The target is the Ysc84 actin-binding domain-containing protein from Campylobacterota, possibly a single domain of it: MKTNFLKTLLLLTLFLGTALHADFINQPKEIIDANANAAIQQFYKDVKGGEAFLSKVKGYLVFPSVVKAGFVVGGKYGEGVLRVDGKSVGYYSIAAGSVGFQLGAQKASYIIAFVTQDALDKFMKSNGWEAGVDGAITVAKWGAGTDISTISYQNPIYAFVFGEKGLMYNLNLEGTKFTKLNR

The starting binder is a nanobody, numbered sequentially along its chain: EVQLVESGGGVVQPGGSLRLSCAASGFTLGFYLTYWYRQAAGIERELIAAIDNNGNTAYVDSVKGRFTISRDNSENTMYLQMNSLRAEDTGLYYCARLDFLVSDDYFGFDVIWGQGTLVTVSS

In silico complex, binder last:
Amino acid sequence: MKTNFLKTLLLLTLFLGTALHADFINQPKEIIDANANAAIQQFYKDVKGGEAFLSKVKGYLVFPSVVKAGFVVGGKYGEGVLRVDGKSVGYYSIAAGSVGFQLGAQKASYIIAFVTQDALDKFMKSNGWEAGVDGAITVAKWGAGTDISTISYQNPIYAFVFGEKGLMYNLNLEGTKFTKLNR
Amino acid sequence: EVQLVESGGGVVQPGGSLRLSCAASGFTLGFYLTYWYRQAAGIERELIAAIDNNGNTAYVDSVKGRFTISRDNSENTMYLQMNSLRAEDTGLYYCARLDFLVSDDYFGFDVIWGQGTLVTVSS
Repeated sequence: MKTNFLKTLLLLTLFLGTALHADFINQPKEIIDANANAAIQQFYKDVKGGEAFLSKVKGYLVFPSVVKAGFVVGGKYGEGVLRVDGKSVGYYSIAAGSVGFQLGAQKASYIIAFVTQDALDKFMKSNGWEAGVDGAITVAKWGAGTDISTISYQNPIYAFVFGEKGLMYNLNLEGTKFTKLNR
Repeated sequence: EVQLVESGGGVVQPGGSLRLSCAASGFTLGFYLTYWYRQAAGIERELIAAIDNNGNTAYVDSVKGRFTISRDNSENTMYLQMNSLRAEDTGLYYCARLDFLVSDDYFGFDVIWGQGTLVTVSS
């Protein structure tokens, strides 16, 4: 009996019971843009050379609030915007499975920078883009105080994950799915 | 073509140990949140352990300290080491992968299951 209809809603019910009143799902594009602007300003404050770096890349995604939800086994979800030449060119969701959740309290901001035009173009053309499958994402590992605008970037896509205590690392984004939103 | 195949089930006496394997094909196991479920007769499937792409693990209280989930990325295989087995651990054990289904106005999931491997704890 192989059915995709495995309605064991264990993870979904945890999500629905905890996240249905949260303002991070199905956000209007104006809210996504405003929150992205705030997250970008926080990035500039937390990451030396961040502004210069973002001005050099071919485009970047900003997910201002990626929220983990679920008990024992859950997921993470966020909504964000793709910026090219400073303009919002599309809206996307980010989703992945994750362990160790509790109700809605754990947030992080993500900036995903496309260093090469080829990587940006392939991302924009995709119908659902998955890290590790459609391209690798390198999570930033430079120490505090490093001017990231001076780094010679060897990989086509970099991620910066940051929260209330600054830049986070030791994260693996493989299997994370990005889906274009009609906003 | 995404598949999960469980093995290592069998009959064991109370207090004994078993190691279950979940071999994945068609995808890279270490990219995803994966878990072990079990189903005893007359009971709904229950989650027992999970491991995520960063290697973080979680267990339900009934198996903490007795069961250990692990993964060998070079073999594309997940394991469940079960120690100090009890009669109530008897059941069909499944490994599973979560697949998120996300679109413009829909957030949900599908679960990819294996066929299960039977564990019987009896004297």

All structures and binding effects here are computed predictions, not measurements.

The first design, F100S/F109A, brings a large loss in predicted binding. In the starting nanobody's CDR3, F100 lies against target G75, A96 and G97, while F109 touches target L11. The variant has no reliable docked structure, so lost hydrophobic surface is only a plausible explanation. The start remains the running best.

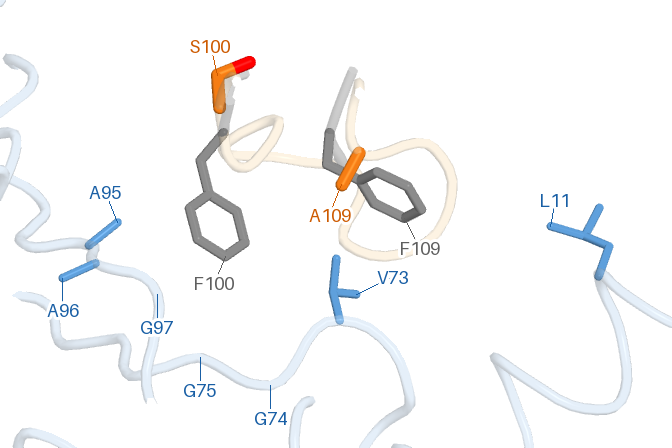
F100S/F109A near target L11, G75, A96 and G97, with old side chains in gray, new ones in orange and target residues in blue. These views use one predicted model apiece and draw its polar contacts as dashes; the discussion ignores those that don't recur across predictions.

For the G30R variant, the modelled strength of binding grows. The CDR1 glycine has no steady contact, whereas arginine forms a salt bridge with target E174. The nanobody also shifts, and its F100 leaves target G97. The new charge pair probably contributes to the gain, and G30R is carried forward.

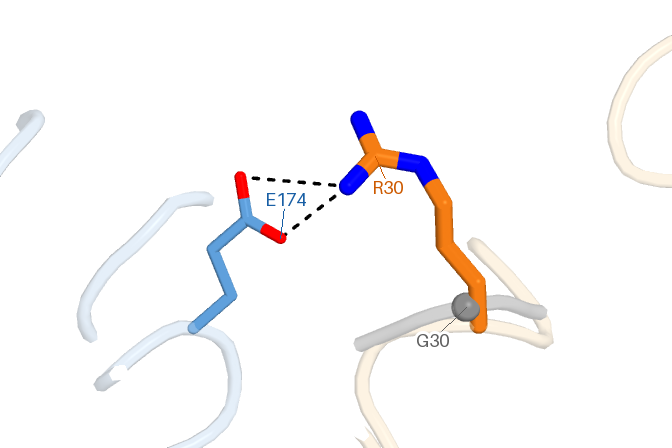
G30R beside target E174.

With F100I/F107V, predicted affinity climbs. In CDR3, I100 keeps the phenylalanine's contacts with target A95 and A96 and adds a hydrogen bond from its backbone to target K177. V107 retains target Y77 and also reaches I25. As the pose adjusts, binder V102 meets target T179, and binder N54 trades packing against target N172 for a hydrogen bond. Smaller, branched side chains may let the loop settle better, though neither mutation can take the credit alone. Both join the running best.

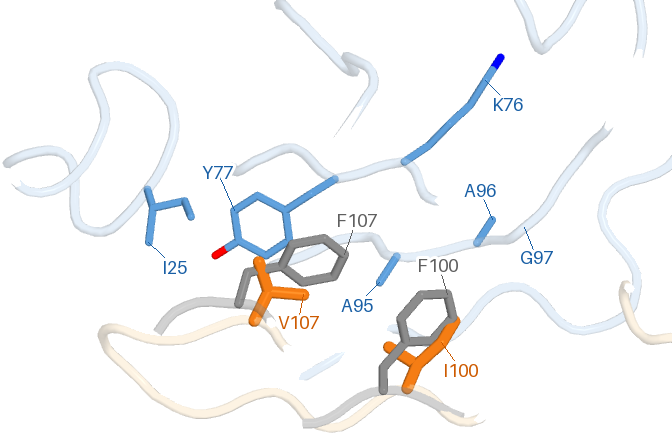
F100I/F107V among target I25, Y77, A95 and A96.

The computed consequence of L33E/F109L is a large loss in complex formation. Beforehand, L33 in CDR1 rests against target G74, G97 and S98, and binder F109 against target G75. The variant cannot be placed with confidence, so its contacts are unknown. Burying a carboxylate where leucine sits could be costly, but the change at 109 may matter too.

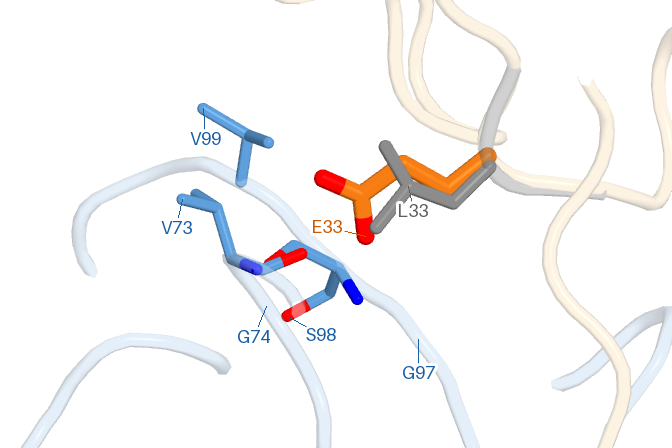
L33E, laid onto the earlier design's pose, near target G74, G97 and S98.

For L33D/V107F, expected binding strength shrinks sharply. This puts a shorter acid at the same CDR1 site and restores a bulky ring where binder V107 meets target I25 and Y77. Again there is no trustworthy pose, so an unwelcome charge at 33 is a suspicion only.

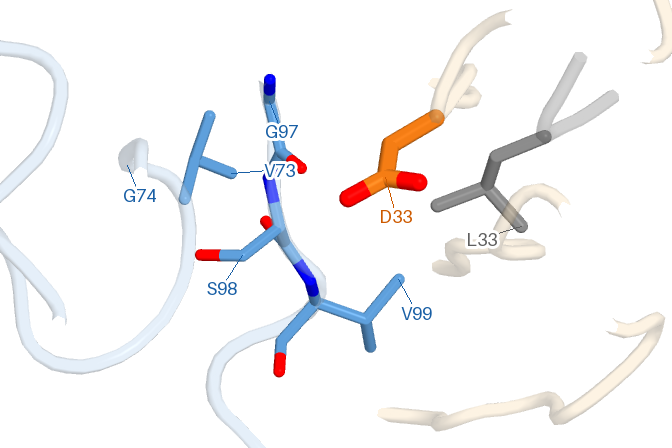
L33D with target G74, G97, S98 and V99.

Where R30E/F109R is introduced, modelled affinity slips. Binder E30 loses the salt bridge to target E174, whose charge it now shares. R109 touches target V73 instead of G75, bringing a charge to a nonpolar side chain, and binder N54 gives up a hydrogen bond to target N172 for simple packing. Either mutation could be responsible, and neither is kept.

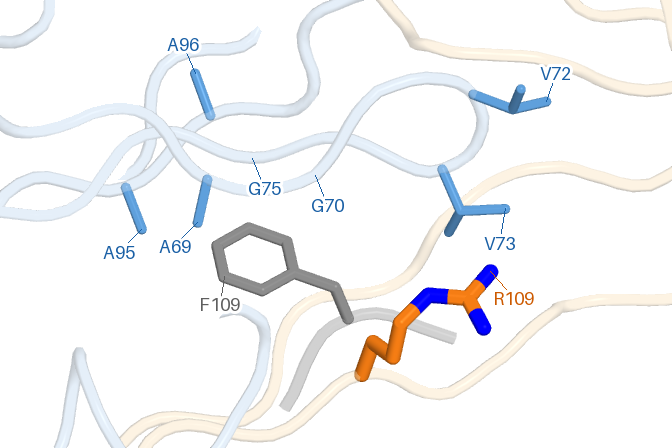
F109R near target V72, V73 and G75.

A58L/V111L yields a gain in predicted binding. In CDR2, A58 only grazes target V99, while leucine sits firmly against it. In CDR3, V111 has no stable partner, while leucine reaches target V72. Binder D52 also gains a hydrogen bond to the backbone of target G100. Longer aliphatic side chains seem to fill gaps beside these valines, and both mutations enter the running best.

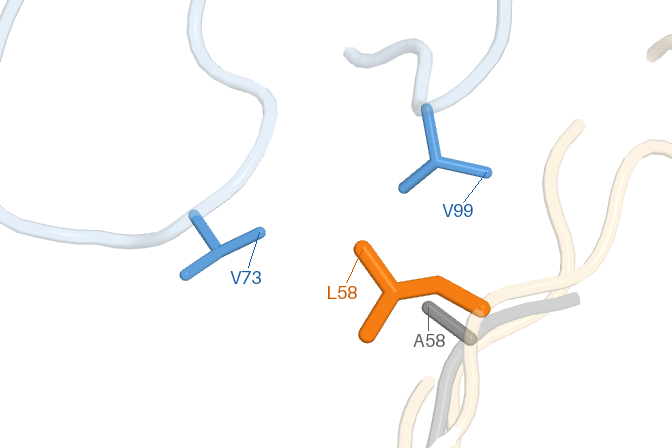
A58L beside target V73 and V99.

For the Y35T variant, computed binding weakens. The CDR1 tyrosine leans on target V72 and hydrogen-bonds to the backbone of V73, and threonine holds neither contact. The nanobody shifts, bringing its L33, L47 and L58 into new contacts with those valines but losing others with target G74, G100 and L171. As a single mutation, this is good evidence that tyrosine is useful here, probably for both its reach and its hydroxyl.

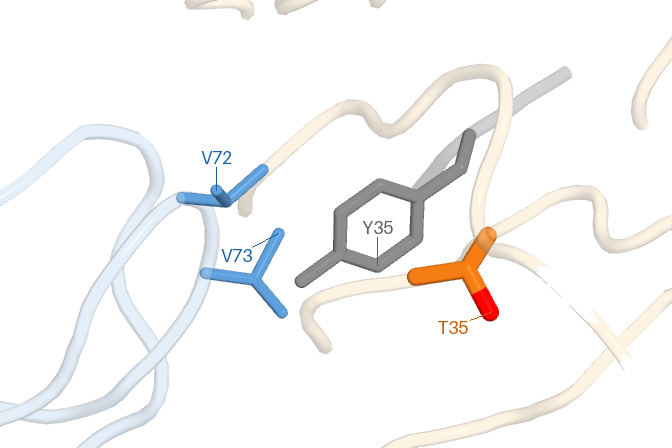
Y35T beside target V72 and V73.

When L33D/V107F is made again, now on the updated running best, predicted affinity falls steeply. This time there is a pose to inspect. D33 touches target S98 and hydrogen-bonds to the backbone of V99, but loses leucine's contacts with G74 and G97. F107 keeps target Y77 and exchanges I25 for K76. The binder shifts, and its Y35 loses the hydrogen bond to target V73. The new polar contact probably cannot repay the cost of stripping water from aspartate, although F107 may share the blame.

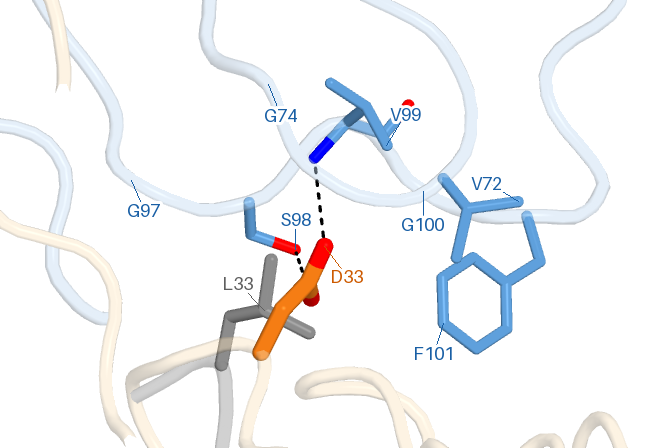
L33D among target G74, G97, S98, V99 and G100.

L58I/F109Y means a loss in modelled complex formation. I58 still contacts target V99, and Y109 keeps target A69, V72 and G75 while swapping K76 for G70. These similar contacts do not explain the decline.

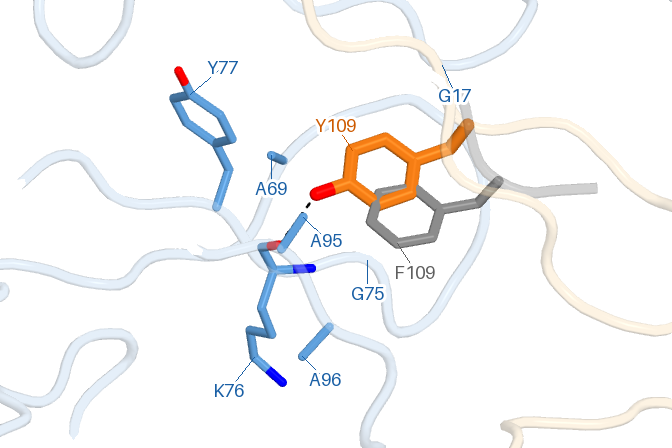
F109Y near target A69, G75 and K76.

For I100F/V107F, the expected strength of binding drops. The restored phenylalanines touch the same target residues as the smaller side chains: A95 and A96 from binder position 100, and I25 and Y77 from 107. The contacts offer no explanation, but the result agrees with the earlier gain from the opposite swap, so I100 and V107 stay.

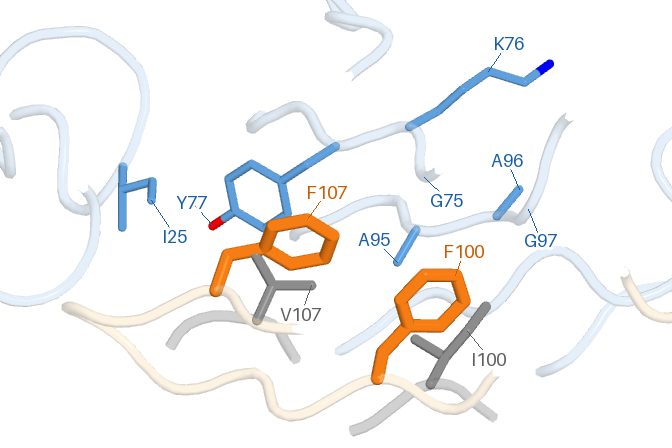
I100F/V107F among target I25, Y77, A95 and A96.

With L33D/N54S, computed affinity declines. D33 stays against target G97 and V99 and hydrogen-bonds to the backbone of S98, but loses G74. In CDR2, N54 contacts target L171 and hydrogen-bonds to N172, whereas the shorter serine only brushes N172. Binder Y35 again loses its bond to target V73. Both mutations remove interactions, and contacts gained elsewhere apparently do not compensate.

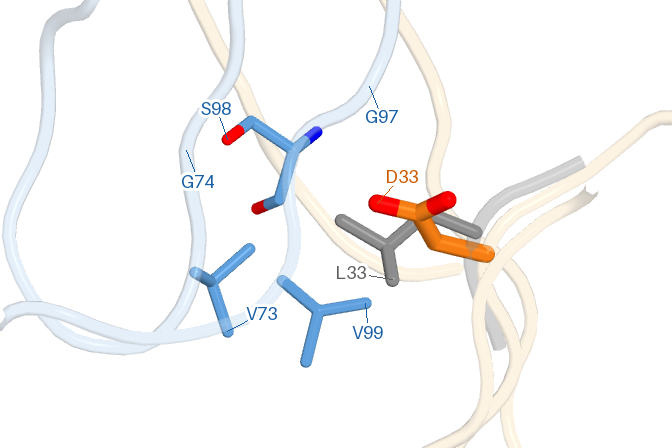
L33D near target V73, G74, G97, S98 and V99.

F109V carries a predicted loss in binding. In the running best, the ring lies across target A69, V72, G75 and K76, while valine makes no lasting contact. Binder Y35, L98 and L111 also lose their packing against target V72. This suggests that F109 both covers the target and supports a hydrophobic cluster around that valine.

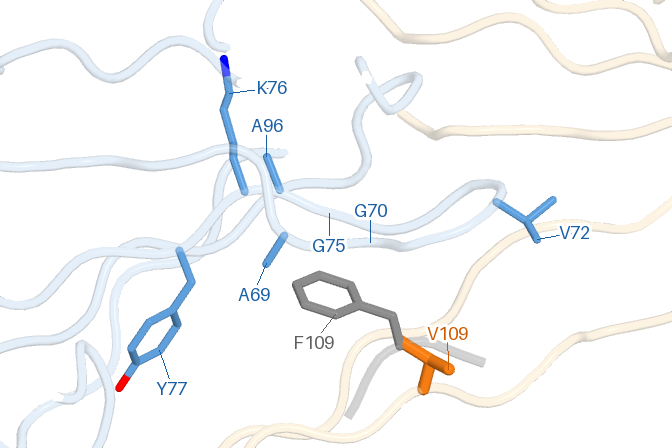
F109V with target A69, V72, G75 and K76.

For F31K/F109M, modelled binding strength shrinks greatly. F31 in CDR1 covers target G132, V133 and E174. Lysine keeps E174 and hydrogen-bonds to the backbone of G132 but loses V133, and neighbouring binder Y32 stops packing against target E130. M109 retains the phenylalanine's partners. That points toward lysine as the larger problem, though this pair cannot establish it.

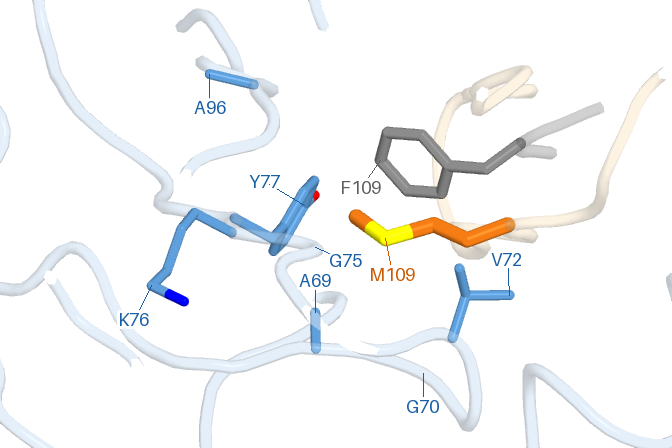
F109M among target A69, V72, G75 and K76.

Where R30H/F31M is made, predicted affinity is roughly preserved. H30 only skims target E174, without the salt bridge, and M31 keeps target G132 and E174 but not V133. The contacts do not explain why so little changes, but they caution against treating either lost interaction as essential. The running best keeps R30 and F31.

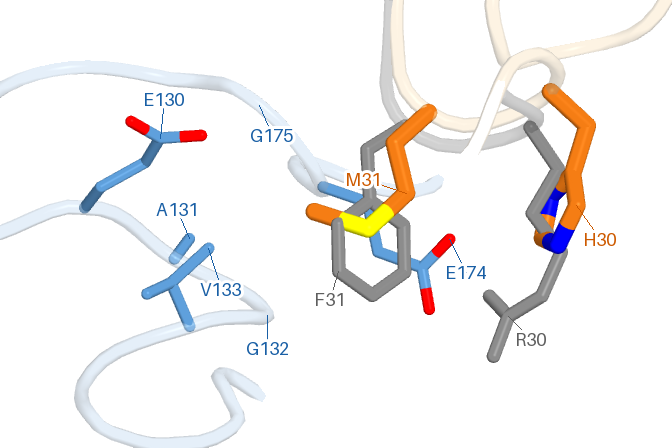
R30H/F31M near target G132, V133 and E174.

Y32R/L58V results in a loss of computed binding. Y32 in CDR1 hydrogen-bonds to target E130 and lies against both E130 and G175, and arginine replaces all this with a salt bridge to E130. V58 still touches target V99, with a smaller side chain. The charge pair may not make up for reduced packing at one or both sites.

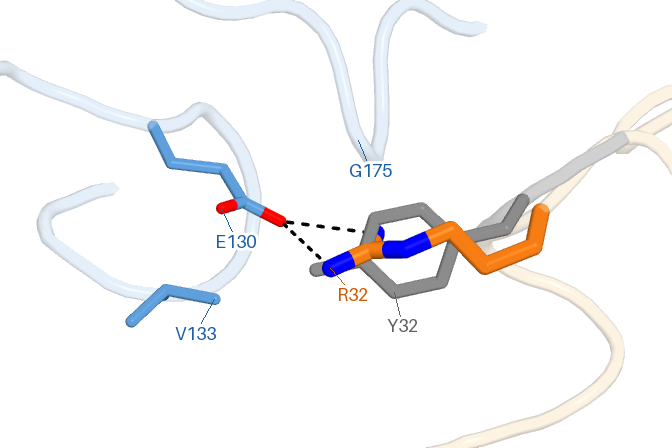
Y32R beside target E130, V133 and G175.

The best design overall is G30R/A58L/F100I/F107V/V111L, which has a confidently modelled interface and is predicted to bind far better than the start: EVQLVESGGGVVQPGGSLRLSCAASGFTLRFYLTYWYRQAAGIERELIAAIDNNGNTLYVDSVKGRFTISRDNSENTMYLQMNSLRAEDTGLYYCARLDILVSDDYVGFDLIWGQGTLVTVSS

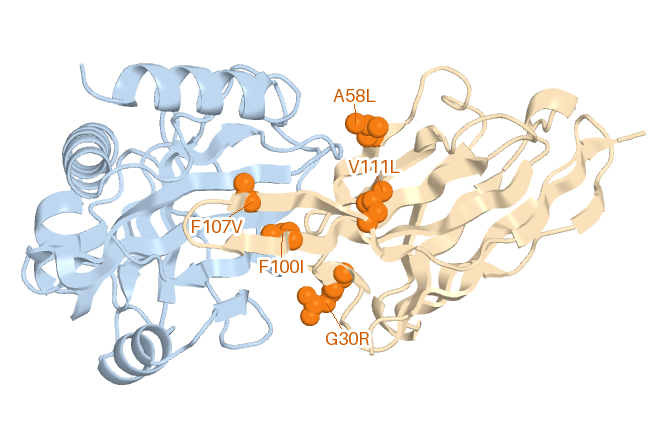
The whole final complex, with the target in pale blue, the binder in pale orange and side chains that differ from the start as orange spheres.

Against this target, the predictions favor well-fitted, largely nonpolar side chains over its glycine- and valine-rich stretches, A69 to Y77 and A95 to G100. Binder Y35 and F109, both beside target V72, have the clearest support, since replacing either alone with a small residue weakens predicted binding. Paired mutations support leucines at binder 33, 58 and 111, and I100 with V107 in preference to phenylalanines.

Around that core, the models favor binder D52, N53 and N54 hydrogen-bonding to the target backbone, although only N54 is varied, and never alone. In CDR1 they favor tyrosine at 32 against target E130, a hydrophobic residue at 31, and arginine at 30 facing target E174, with H30/M31 a comparable alternative.

The changes to avoid, going by these predictions, are acids at binder 33, a short side chain at 35 and departures from phenylalanine at 109. Binder E30, K31, R32 and S54 are also suspect, though each appears only alongside another mutation.